# Design review: a nanobody against nucleoside diphosphate kinase

The site on nucleoside diphosphate kinase from Candidatus Sneabacter namystus posed a problem of mixed chemistry. Its helices and loops carried a few hydrophobic side chains among many polar and charged groups, so a binder had to cover the former while compensating the latter for lost water.

Target sequence: MQMEQTFSIIKPDGVKRNLIGKILSYFEDNGLKIVAIKICHVSEEQIRKLYIEHTEKAFFPEVLEFMKSAPVCMQILEGENSVLKNRSIMGDTDPKAAPKGTIRGDLASSIEANLVHGAATLADAQREISIFFPEWKNR

Starting nanobody: QVQLVESGGGLVQPGRSLRLSCAASGYSISDLPMAWYRQAPGKQRELVASIVNPSNINYADSVKGRFTISRDNGKNTVYLQMNSLKPEDTAVYYCNVIGSEYWGQGTQVTVSS

The predicted pose of the binder on its target:
């Protein structure tokens, strides 16, 4: 059995809009099992580690302020091909390009307020889980 | 490592039908959200049809009622049945795993008398 795991965040806009339950249903309706979940504020250090490839970009201060603006809901998702499946369920980063039936296609407002984060690769998922779920051991 | 290969394109007269196939190799696309896009010369790529799951299938208004997206998980393949073809459907058609960098190289559909 291939039990790939990936990392997912419901961002402050999703939490503030009371979309946690609705967004979680997209994962379960599409064959992803939620194996860990928590709601918390993320630290500036955690945000910088998450977006390490973007810390020097002109838009990064806005991303940092946004991610600190409210609690996030973060989850570990498990399933066959979960890294790719999660990114597919999320849809394109630009909501105008995201197909209906995806989280962003159905629910997101803008590129900046696009509701969810998902790990891009399996290596990214492992790294991000270690940042946000440091005690996680494949249960 | 997902490789997508489209096939089934060609030159056809208006009113005829074609069936496009998108076969995946190196990776299972079973139950992955999939889409067909097209791009005509001088135009931007546009979404034609998508299947997120069996209860969530969507079409562009310009093709609704004429095109049908489907999949066969046993063959690791997604299809686009194109009926009542019009000259305006002339384009290169691409399949894509939604939200990913995995695109096929495209198949040309030309509708012309």

Numbering runs sequentially along each chain, without an antibody scheme. All structures and binding effects described here were computed, and none was measured.

## Trial 1

Introducing L to F at position 32, P to A at position 33 and V to I at position 52 lowered predicted binding. In the starting binder, L32 lay against target L84 and K85, P33 against target S88, and V52 against target G101. The variant could not be placed reliably, leaving the cause unresolved, and the starting design remained the current lead.

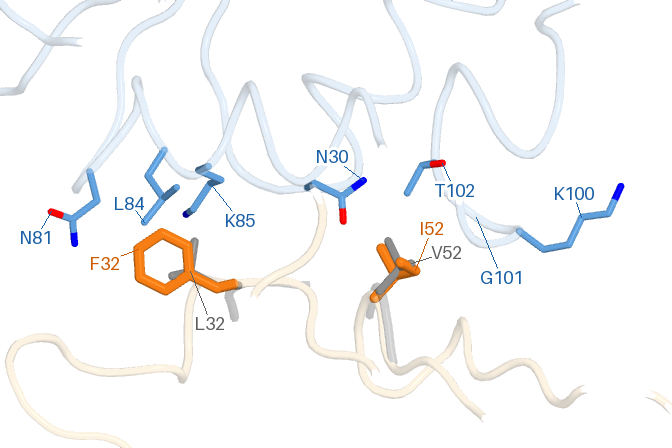
L to F at position 32 and V to I at position 52 near target L84, K85 and G101, with old side chains gray, new ones orange and target residues blue. Dashes in these pictures mark polar contacts in a single prediction; only those that persist from model to model count as bonds in the text.

## Trial 2

When Y to L at position 27 was applied, predicted binding went up, and the variant became the current lead. The CDR1 tyrosine had touched target L84 and hydrogen-bonded to target N81. Leucine kept only the L84 contact, while binder N56 gained a hydrogen bond to the target G101 backbone. A smaller aliphatic side chain may have let the binder settle more favorably.

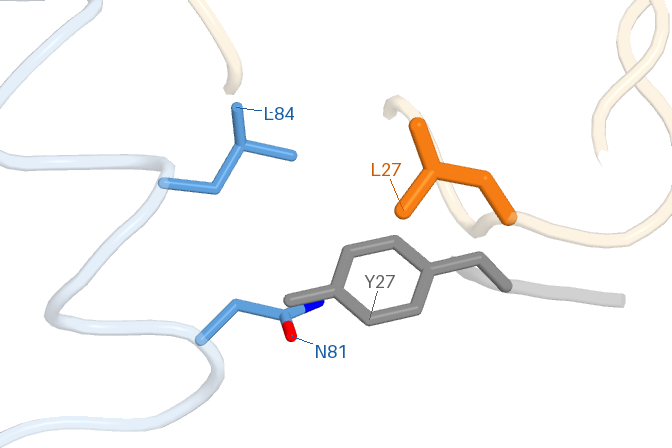
Y to L at position 27 beside target N81 and L84.

## Trial 3

Carrying N to Y at position 53, the binder was predicted to bind far less readily. In CDR2, N53 had hydrogen-bonded to target N30, a natural pairing of amides. The variant had no dependable placement and was dropped. The bulky ring probably could not reproduce that pairing.

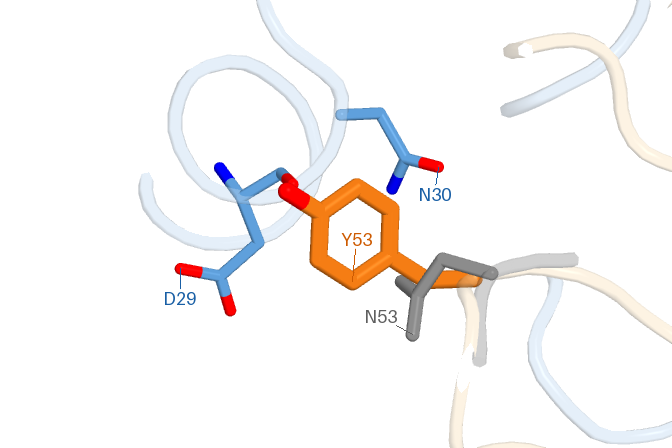
N to Y at position 53 near target D29 and N30.

## Trial 4

When L to Y at position 27, N to S at position 53 and N to L at position 56 entered the current lead, predicted binding declined sharply. The set removed the amides that bonded to target N30 and the G101 backbone, and restored tyrosine where leucine had met target L84. Its binding geometry was uncertain, and it was discarded with no single cause isolated.

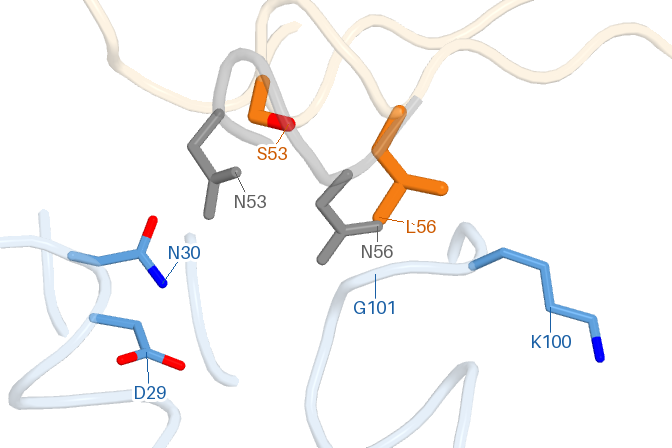
N to L at position 56 and N to S at position 53 near target N30 and G101.

## Trial 5

With N to S at position 53 alone, the modelled grip was far worse, so asparagine stayed. Serine only grazed target N30 and made no hydrogen bond to it, apparently lacking the reach. This replacement could have been enough to explain trial 4.

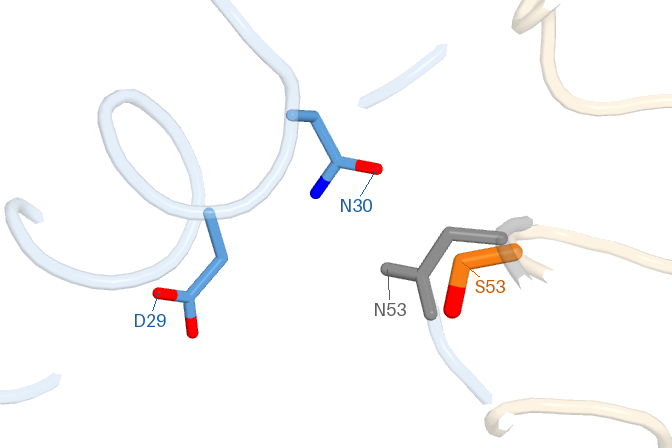
N to S at position 53 near target D29 and N30.

## Trial 6

Introducing I to V at position 98 left predicted binding about the same, and it was not adopted. This CDR3 residue kept its backbone hydrogen bond to target S88 and its contact with P99, but no longer reached T102. Binder S50 gained contact with target P99, while binder N56 lost its bond to target G101. These shifts may have cancelled out.

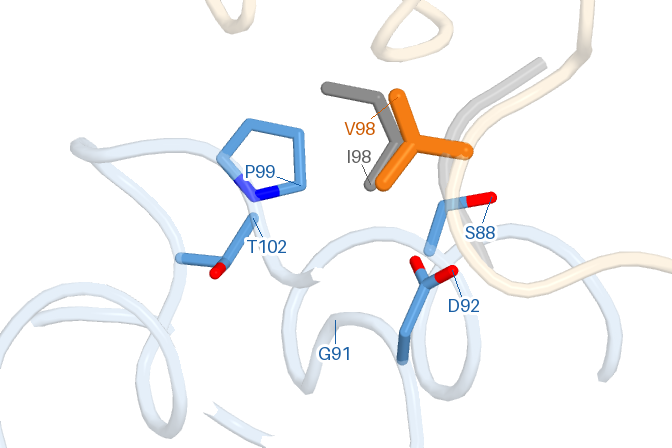
I to V at position 98 among target S88, P99 and T102.

## Trial 7

When V to P at position 52, I to M at position 98 and Y to M at position 102 were applied, predicted binding went far down. The original residues had covered target G101, P99 with T102, and L84, respectively. No trustworthy arrangement emerged, and the set was dropped. Proline may have distorted CDR2, or the flexible methionines may have fitted poorly.

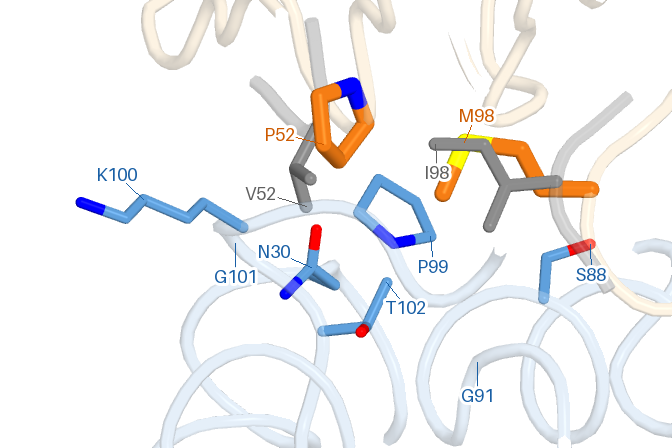
I to M at position 98 and V to P at position 52 near target S88, P99 and G101.

## Trial 8

Carrying P to G at position 33, the binder was predicted to bind much as before. Proline had rested against target S88, whereas glycine bonded to it through the backbone. Binder D31 and S50 gained contact with target K85 and P99, respectively, and binder Y37 hydrogen-bonded to target D92. However, binder N56 and I98 lost their bonds to target G101 and S88. The trade appeared even, and proline stayed.

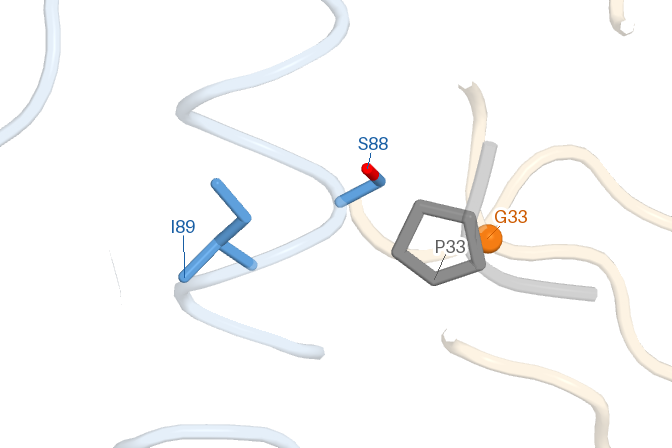
P to G at position 33 beside target S88 and I89.

## Trial 9

When N to F at position 58, I to K at position 98 and S to N at position 100 were introduced, predicted binding declined steeply. Binder N58 had bonded to the target K100 backbone, I98 had lain against target P99 and T102, and S100 had skimmed target L84. The variant could not be positioned with confidence and was dropped. Losing the amide or placing a charge against proline could each have hurt.

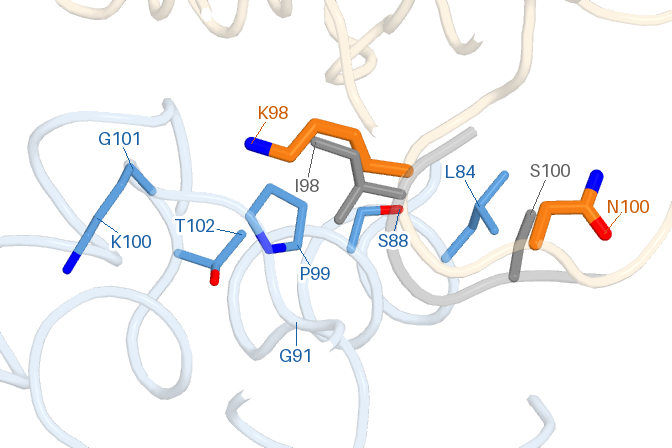
I to K at position 98 and S to N at position 100 near target L84, S88 and P99.

## Trial 10

With G to L at position 99, the modelled grip was far worse, and glycine stayed. Its backbone had hydrogen-bonded to target D92, while the variant's contacts could not be established. CDR3 may have needed glycine's small size or backbone freedom here.

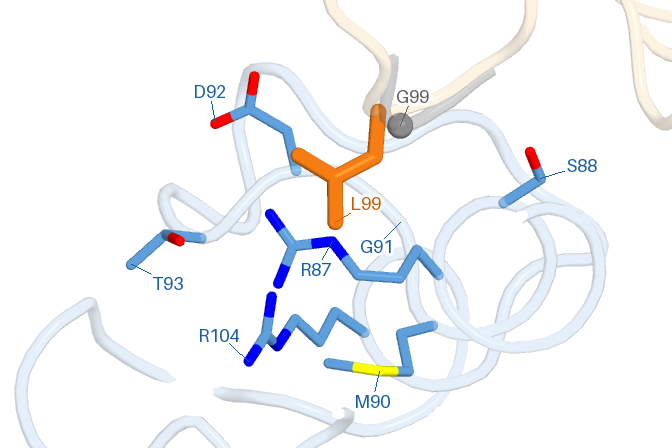
G to L at position 99 near target S88, G91 and D92.

## Trial 11

Introducing D to T at position 31, V to I at position 52 and P to K at position 54 raised predicted binding, and all were carried forward. Aspartate had only brushed target K85, whereas threonine hydrogen-bonded to it. Binder I52 kept the contact with target G101, position 54 had no persistent contact before or after, and binder G99 lost its bond to target D92. The new bond plausibly helped, but no replacement was tested alone.

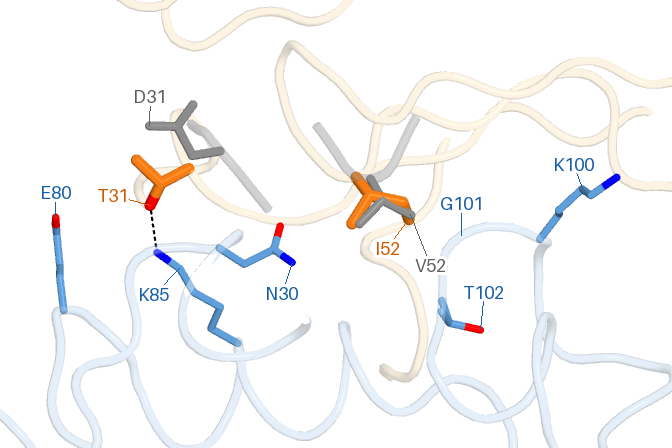
V to I at position 52 and D to T at position 31 near target K85 and G101.

## Trial 12

When S to I at position 50, N to Q at position 58 and S to R at position 100 were applied, predicted binding fell a long way. The serines had made only marginal contact with target K100 and L84, while binder N58 had bonded to the K100 backbone. The discarded variant gave no reliable complex. Added bulk or an overlong amide may have disturbed the fit.

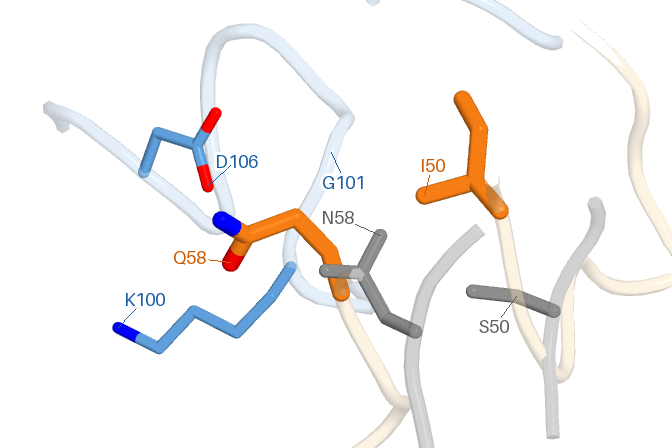
N to Q at position 58 and S to I at position 50 near target K100 and G101.

## Trial 13

Carrying I to L at position 98, the binder was predicted to bind more readily and became the current lead. Leucine kept the backbone bond to target S88 and the contact with P99, but lost isoleucine's packing against S88. The contacts did not explain the gain, though branching farther from the backbone may have eased the fit.

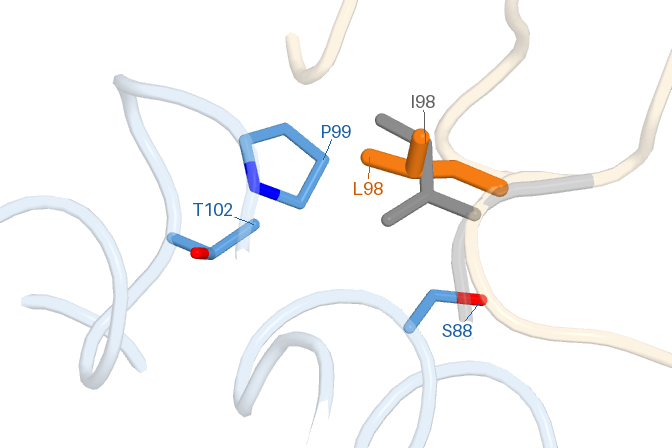
I to L at position 98 among target S88, P99 and T102.

## Trial 14

When L to I at position 27 was introduced, predicted binding held roughly steady, and leucine stayed. Isoleucine leaned on target N81 instead of L84, suggesting that a medium aliphatic side chain mattered more than its exact partner.

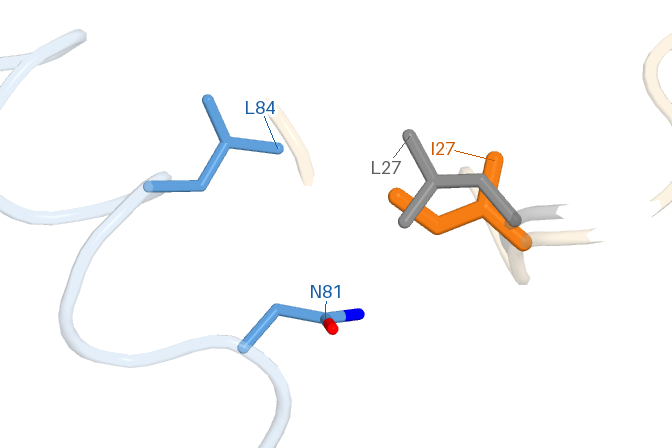
L to I at position 27 beside target N81 and L84.

## Trial 15

With S to Y at position 28, N to Y at position 56 and V to M at position 97, the modelled grip was far worse. Binder S28 had grazed target E80 and N81, N56 had bonded to the target G101 backbone, and V97 had met target L84. Every replacement added bulk, so crowding was plausible, but the geometry was too uncertain to tell. None was kept.

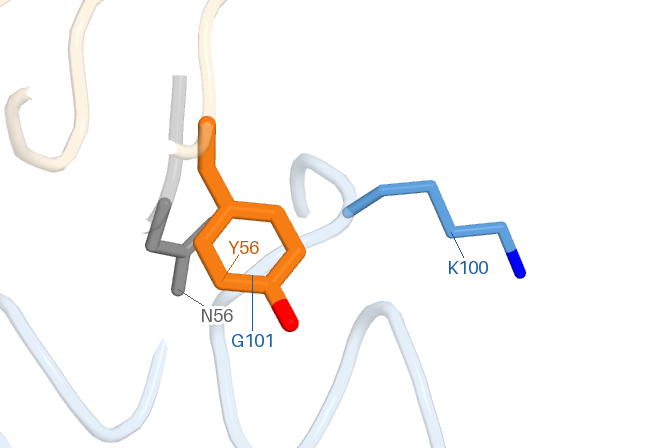
N to Y at position 56 near target K100 and G101.

## Trial 16

Introducing N to R at position 53 greatly lowered predicted binding, and it was dropped. The hydrogen bond to target N30 gave way to glancing contact with D29 and N30. Despite the nearby acid, arginine's charge apparently could not substitute for a well-placed amide.

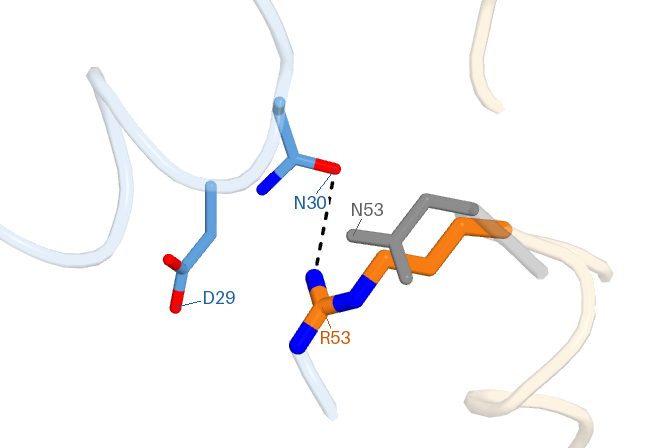
N to R at position 53 near target D29 and N30.

## The final design and what the target favors

The best design came from trial 13, combining L27, T31, I52, K54 and L98. Its interface was confidently modelled, and its predicted binding was far better than that of the starting nanobody.

Final sequence: QVQLVESGGGLVQPGRSLRLSCAASGLSISTLPMAWYRQAPGKQRELVASIINKSNINYADSVKGRFTISRDNGKNTVYLQMNSLKPEDTAVYYCNVLGSEYWGQGTQVTVSS

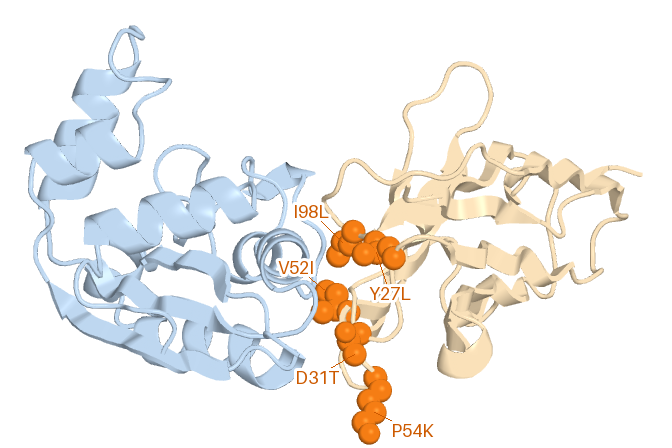
The final complex, with the target pale blue, the binder pale orange and side chains that differ from the start as orange spheres.

The predictions favored hydrophobic cover for target L84, supplied by binder L27, L32, V97 and Y102, and for target P99, supplied by framework L47 and CDR3 L98. Leucine or isoleucine suited position 27, and leucine did best at 98. Binder I52 covered target G101, while either proline or glycine at 33 served against target S88.

Among polar contacts, the clearest predicted preference was asparagine at 53 facing target N30, where serine, tyrosine and arginine each did far worse. The favored design also offered a hydroxyl at 31 to target K85, and short amides at 56 and 58 to the target backbone at G101 and K100, although these were never varied alone. The predictions argued against replacing N53 or putting bulk at binder G99 and, less conclusively, against enlarging N56 or N58 or placing a charge at 98.